# A nanobody against an HNH endonuclease

The surface this nanobody covers on its target, an HNH endonuclease, is largely helical, with a short strand and loops alongside. It mixes hydrophobic side chains with charged ones.

Target sequence: MKQCKTCLDVKPLSEFYTNGKQPSGKQKFKPSCMICEENDRRSFVEEKRRILSEMFGDSCSVCGYDRCSAALEFHHVDPSVKEIKPSSLINNFSSIERMLAEVDKCILVCANCHREIHACVV

Starting nanobody: QVQLVESGGGLVQPGGSLRLSCAASGIDFIEYSAGWYRQAPGKQRELVARSYLNGFIYYADSVKGRFTISRDNDKSTVYLQMNSLKPEDTAVYYCNIGGSGYSYGPYVDSWGQGTQVTVSS

This is the structural model for those sequences.
Amino acid sequence: MKQCKTCLDVKPLSEFYTNGKQPSGKQKFKPSCMICEENDRRSFVEEKRRILSEMFGDSCSVCGYDRCSAALEFHHVDPSVKEIKPSSLINNFSSIERMLAEVDKCILVCANCHREIHACVV
Amino acid sequence: QVQLVESGGGLVQPGGSLRLSCAASGIDFIEYSAGWYRQAPGKQRELVARSYLNGFIYYADSVKGRFTISRDNDKSTVYLQMNSLKPEDTAVYYCNIGGSGYSYGPYVDSWGQGTQVTVSS
Repeated sequence: MKQCKTCLDVKPLSEFYTNGKQPSGKQKFKPSCMICEENDRRSFVEEKRRILSEMFGDSCSVCGYDRCSAALEFHHVDPSVKEIKPSSLINNFSSIERMLAEVDKCILVCANCHREIHACVV
Repeated sequence: QVQLVESGGGLVQPGGSLRLSCAASGIDFIEYSAGWYRQAPGKQRELVARSYLNGFIYYADSVKGRFTISRDNDKSTVYLQMNSLKPEDTAVYYCNIGGSGYSYGPYVDSWGQGTQVTVSS
């Protein structure tokens, strides 16, 4: 039995993710229940996406394509300073600071322009 | 050559204010993001505030509500207004200008020399 730190409901331990072990060997559990953890993750991802939309807009910086945001991708202007794919920093609990540092190296392009950049300029 | 000249640091009492300036030359300033970082002795350099293109501004949680970043594109200068200063704000403050260029210009990552800010009781 454990009280969720977020919703304050008392729930069975089966509703909490594990969080390593205490020095005694006892199983540790996360302070918030699984439902609250997923809601927190979803809210954090939504904030990241709002930030990215504010920074880059919702169109390809090369051709202006804007019909589908799912077709827009980040392109590293200088590949030698790429540390990680920006998509690996968005849909998780990676910090906003780390995401911003990586996308500041990028422009937003549609999938067609991105393929042309990699195929025709290299 | 990109050159960044920081100024406005100094010694101030807790609760006091300082305004840092970073004047840029040798770069098309409006094409790049600009920000302030700080490094206290024995600590890693940390982002304090950064002004991104299209107006997005990021503040570290430790400075929200006390510090304000702004830029003057006509003077190619980025500012940090620091109010309600605390001893924990003591550090060398560094200006950075960089990122990818607005018009697909080259990636830039340029740093100033640093200016000391000391908040002592």

Residues are numbered sequentially along each chain, without an antibody numbering scheme. Every structure and binding effect here is computed rather than measured, and may be mistaken. Each variant is compared with the template, the best design up to that point, and every replacement is in the binder.

## The helical face

Does S33D+Y58F+G98L gain or lose affinity? The binder's Ser33 hydrogen-bonds to target Asp104, Gly98 grazes that same aspartate, and Tyr58 rests on target Ile96 and Leu100. Predicted affinity falls sharply, and the variant has no reliable placement on the target. Asp33 may repel Asp104 and Leu98 may crowd it, though the replacements cannot be judged separately here.

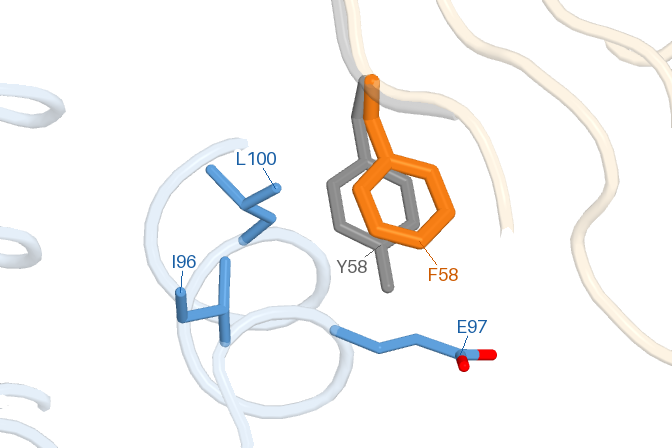
Y58F overlaid near target Ile96, Glu97 and Leu100, with the old side chain gray, the new one orange and target residues blue. These views use one predicted model apiece and draw its polar contacts as dashes; only those that persist from model to model count as bonds in the text.

What effect does N54R have? Asn54, in CDR2, lies against target Met55 and hydrogen-bonds to its backbone. Predicted affinity increases, and this variant becomes the template. Arg54 keeps both interactions and also reaches target Phe56, so its greater length probably lets it cover more of this hydrophobic surface. Elsewhere, binder Tyr107 gains contact with target Asp78.

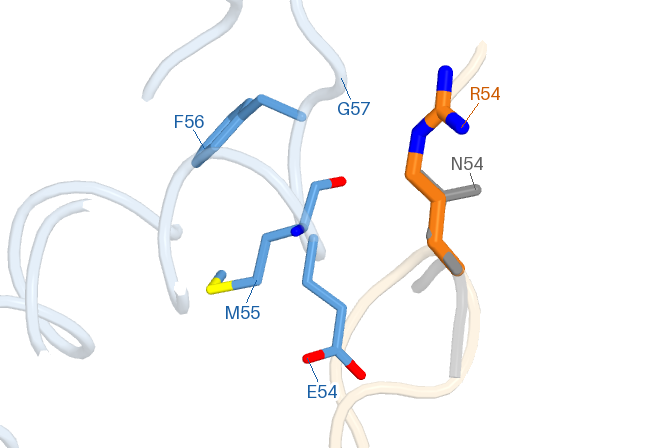
N54R beside target Glu54, Met55, Phe56 and Gly57.

How does Y52K+G98I+Y107F stack up against the template? Tyr52 sits on target Met55, Leu100 and Asp104, Gly98 skims Asp104, and Tyr107 meets target Asp78, Val81 and Lys105. It is predicted to fall far behind, with no dependable bound structure. Lysine could in principle pair with Asp104, but probably replaces a ring poorly on hydrophobic ground. The other two replacements may also contribute.

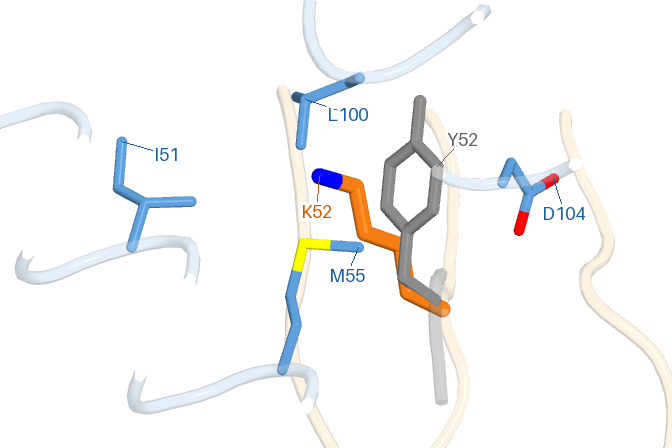
Y52K overlaid near target Ile51, Met55, Leu100 and Asp104.

Is R54K+Y58R+S100I good or bad for binding? Arg54 covers target Met55 and Phe56, while Tyr58 covers Ile96, Glu97 and Leu100. Ser100, in CDR3, nestles against target Val77, Lys105 and Cys106, hydrogen-bonding to the backbone of Asp104 and Cys106. The prediction is very bad, and no convincing complex emerges. Branched isoleucine may not fit the serine's niche, and losing the ring at 58 could add to the cost.

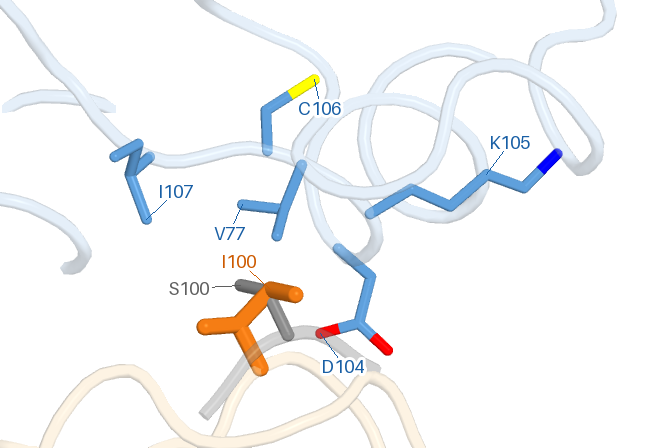
S100I among target Val77, Asp104, Lys105, Cys106 and Ile107.

## The rim around Asp104

Is Y52F+S100A+S103G worth synthesizing for tighter binding? Tyr52 touches target Met55, Leu100 and Asp104, Ser100 fills the niche by Cys106, and Ser103 has no lasting contact. Probably yes: predicted binding improves, and all three replacements enter the template.

Phe52 keeps the tyrosine's partners. Ala100 gives up the hydrogen bond to Cys106 but keeps its packing and its backbone bond to Asp104, suggesting that the serine hydroxyl is dispensable. Gly103 only brushes target Ile107. Meanwhile, binder Phe56 loses target Glu54 and binder Tyr104 loses Ile107, so the contacts do not explain the gain.

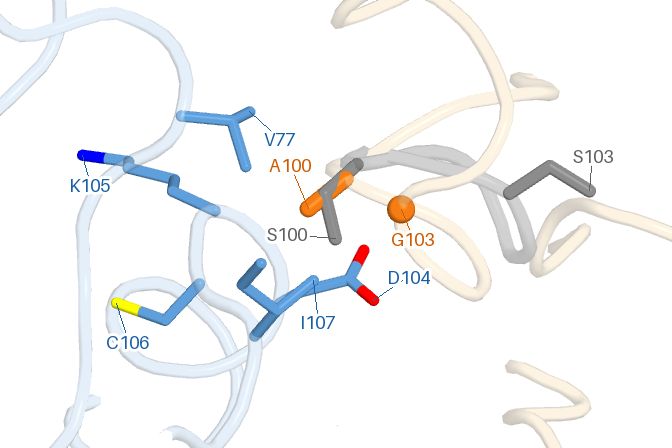
S100A+S103G near target Val77, Asp104, Lys105, Cys106 and Ile107.

Does S33T+F52Y+F56L bring a gain of affinity? Ser33 hydrogen-bonds to target Asp104, Phe52 lies on Met55, Leu100 and Asp104, and the binder's Phe56 meets target Ile51, Met55 and Leu100. Yes, predicted affinity improves, and this becomes the template.

Thr33 keeps the hydrogen bond and now also presses against Asp104, plausibly through its extra methyl group. The restored Tyr52 has the same partners as before. Leu56 holds the hydrophobic patch and regains target Glu54, while binder Leu53 settles onto target Met55 and Phe56. The smaller leucine at 56 may let CDR2 seat more closely, but no replacement can take the credit alone.

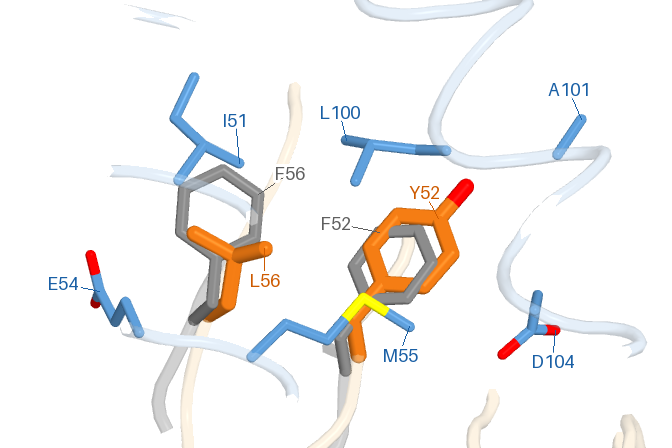
F56L+F52Y against target Ile51, Glu54, Met55, Leu100, Ala101 and Asp104.

## The Met55 patch and the Cys106 niche

Does R54Y+G98S+Y102L gain or lose affinity? Arg54 now hydrogen-bonds to the backbone of both target Met55 and Phe56 while lying against them. Gly98 and Tyr102 make only glancing contact, with target Asp104 and Ile107 respectively. A large loss is predicted, and the binding position becomes uncertain. Tyrosine probably cannot reproduce arginine's backbone bonds, and even a serine may be too much at 98.

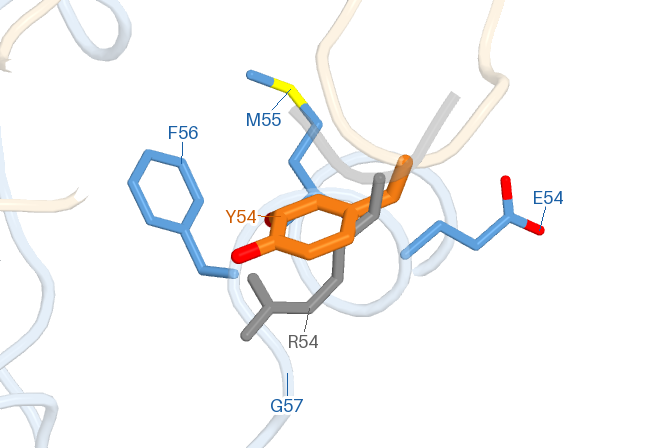
R54Y beside target Glu54, Met55, Phe56 and Gly57.

What does A100Y do on its own? Ala100 tucks against target Val77, Lys105 and Cys106, its backbone bonded to that of Asp104. Predicted affinity decreases steeply, leaving no trustworthy complex. Here the cause is a single replacement. Serine and alanine both fit, so the likely trouble is size: a ring would push the two backbones apart.

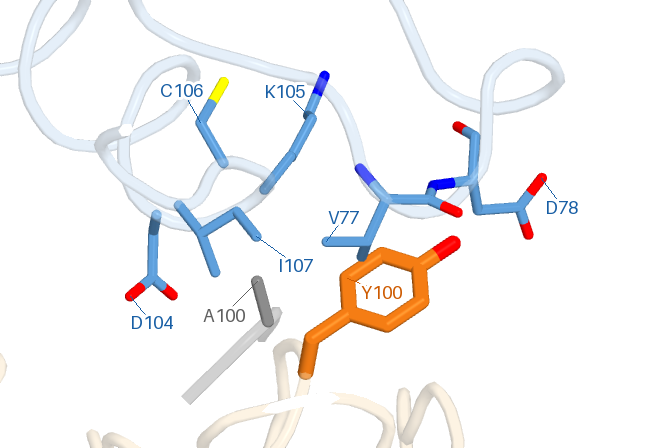
A100Y overlaid near target Val77, Asp78, Asp104, Lys105, Cys106 and Ile107.

How does T33S+R54T+A100Y compare with the template? Thr33 holds target Asp104, Arg54 grips Met55 and Phe56, and Ala100 occupies the niche. Predicted binding falls behind, and the nanobody is modelled on a different part of the target.

Ser33 has no stable partner there. Thr54 touches target Ser32, Cys36 and Glu37 and hydrogen-bonds to Asp40. Tyr100 meets target Asn39 and Arg42, and its backbone bonds to Ser43. These contacts probably reflect displacement from the original site, so they do not show that tyrosine fits the niche.

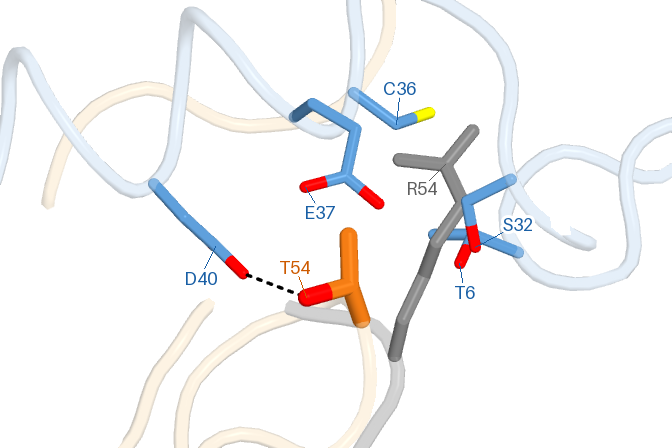
R54T in an overlay with target Thr6, Ser32, Cys36, Glu37 and Asp40.

Is R54T+L56Y+A100Y good or bad for binding? Besides Arg54 on target Met55 and Phe56 and Ala100 by Cys106, this replaces Leu56, which touches target Ile51, Glu54, Met55 and Leu100. It is predicted to be very bad, and the nanobody again relocates. Thr54 finds the same partners around target Asp40, Tyr56 lands on Phe93, and Tyr100 lies by Asn39, Arg42 and Glu46. Both relocated variants share R54T+A100Y, which suggests that this pair disfavors the original site.

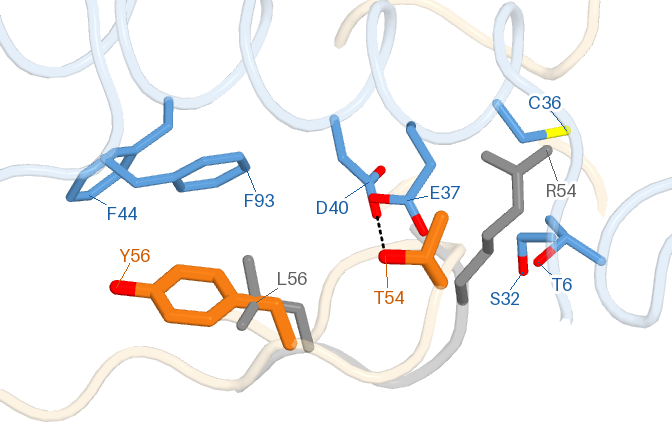
R54T+L56Y in an overlay with target Ser32, Cys36, Glu37, Asp40, Phe44 and Phe93.

## The center and flanks of the site

Is L53R+G101A+Y102R worth making for tighter binding? Leu53 leans on target Met55 and Phe56. Gly101 lightly touches target Asp104, Cys106 and Ile107, and Tyr102 grazes Ile107. No, it is predicted to bind worse.

Yet Arg53 keeps the leucine's partners, forms a salt bridge with Asp104 and hydrogen-bonds to the backbone of Asp104 and Cys106. Ala101 only skims Ile107, and Arg102 has no steady contact. Binder Arg54 trades its backbone bond to target Phe56 for one to Glu54, and Tyr107 loses contact with target Val77. Perhaps burying another charge costs more than it returns, or the CDR3 replacements disturb that loop. The contacts do not settle it.

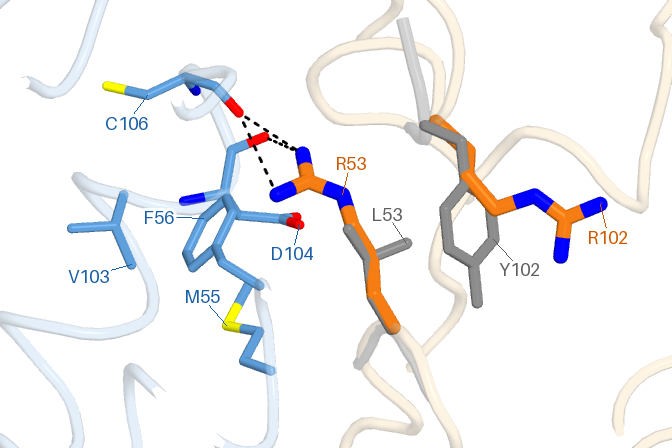
L53R+Y102R near target Met55, Phe56, Val103, Asp104 and Cys106.

Does T33R+Y52G+G103T improve affinity? Thr33 bonds to target Asp104, Tyr52 spans Met55, Leu100 and Asp104, and Gly103 brushes Ile107. No, predicted affinity drops greatly, and no credible arrangement is found. Glycine would leave a hole where the ring sat, and arginine may be too long for the threonine's place, despite its complementary charge.

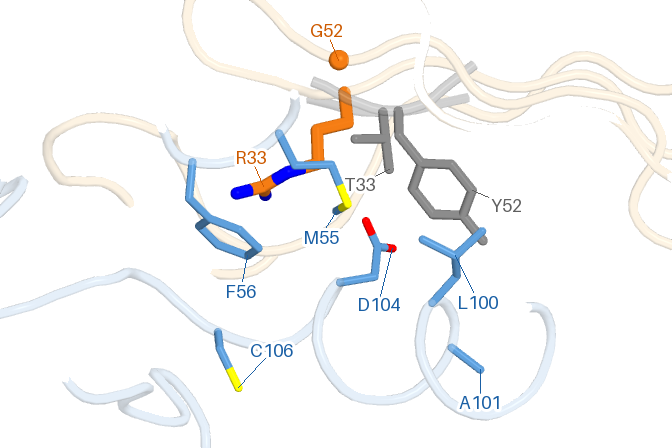
T33R+Y52G near target Met55, Phe56, Leu100, Ala101, Asp104 and Cys106.

Does Y58F alone gain or lose affinity? Tyr58 lies across target Ile96, Glu97 and Leu100. Neither: predicted affinity is about the same, and the template keeps its tyrosine. Phe58 touches the same residues, so the ring seems to matter more than the hydroxyl. This also points toward S33D or G98L as the trouble in the first variant, although the template has changed since then.

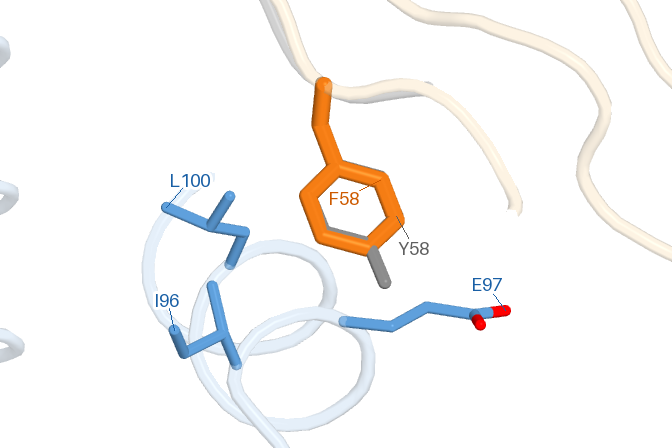
Y58F beside target Ile96, Glu97 and Leu100.

What is the effect of Y107M? The binder's Tyr107 spreads over target Val77, Asp78, Val81 and Lys105. Predicted affinity decreases severely, and the nanobody cannot be placed with confidence. Flexible methionine probably cannot supply the same broad, flat surface. The hydroxyl may matter too, since the only variant with phenylalanine here also fares badly, albeit with other replacements.

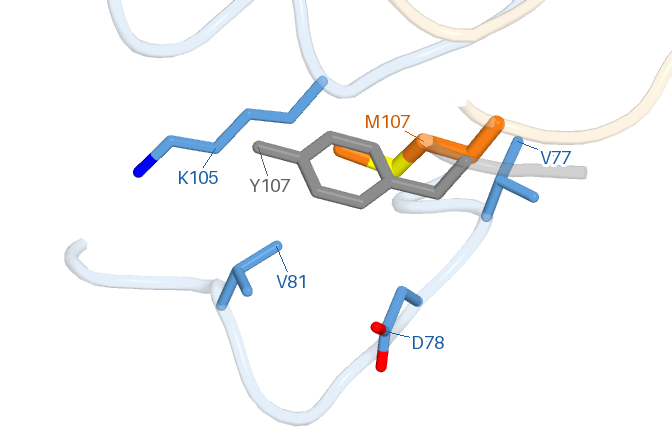
Y107M among target Val77, Asp78, Val81 and Lys105.

How does Y52H+L53V+G99D measure up to the template? Tyr52 covers target Met55, Leu100 and Asp104, Leu53 touches Met55 and Phe56, and Gly99 sits at the edge of Asp104. It trails far behind in predicted binding, with no well-defined complex. Asp99 would bring a like charge near Asp104, while histidine and valine would probably cover less of the hydrophobic patch. Any of these could contribute.

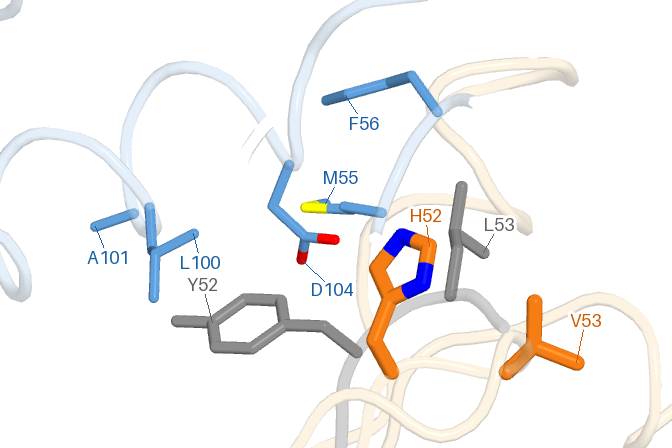
Y52H+L53V overlaid near target Met55, Phe56, Leu100, Ala101 and Asp104.

## What the surface asks of a binder

The best design carries S33T+N54R+F56L+S100A+S103G. It is predicted to bind far better than the starting nanobody, and its interface is modelled with confidence.

Final nanobody: QVQLVESGGGLVQPGGSLRLSCAASGIDFIEYTAGWYRQAPGKQRELVARSYLRGLIYYADSVKGRFTISRDNDKSTVYLQMNSLKPEDTAVYYCNIGGAGYGYGPYVDSWGQGTQVTVSS

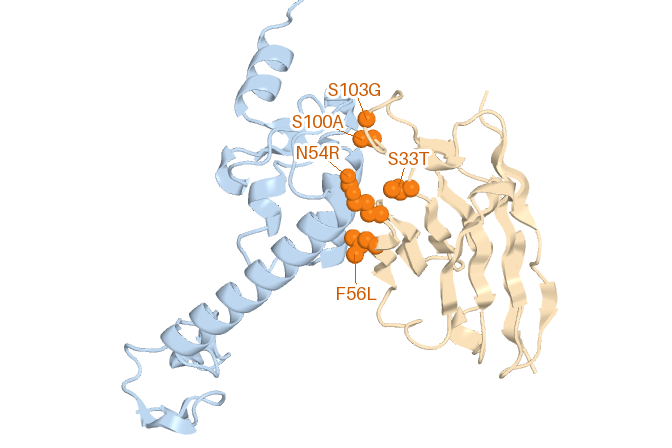
The final complex, with the target pale blue, the binder pale orange and side chains that differ from the start as orange spheres.

The predictions favor a CDR2 that covers the target's hydrophobic patch of Ile51, Met55, Phe56, Ile96 and Leu100. That means tyrosine or phenylalanine at binder positions 52 and 58, leucine at 53 and 56, and arginine at 54 to reach the target backbone. Target Asp104 is held by the hydroxyl of Thr33, a salt bridge from Arg50 and the backbone of Ala100. Framework Leu47 rests on target Glu97, though neither it nor Arg50 is varied here.

In CDR3, the predictions favor a small residue at 100 and tyrosine at 107, and the clearest warnings are against tyrosine at 100 and methionine at 107. More tentatively, since the evidence comes from combined replacements, they favor keeping glycine at 98 and 99, keeping acids away from target Asp104, and not adding further positive side chains merely to pair with it.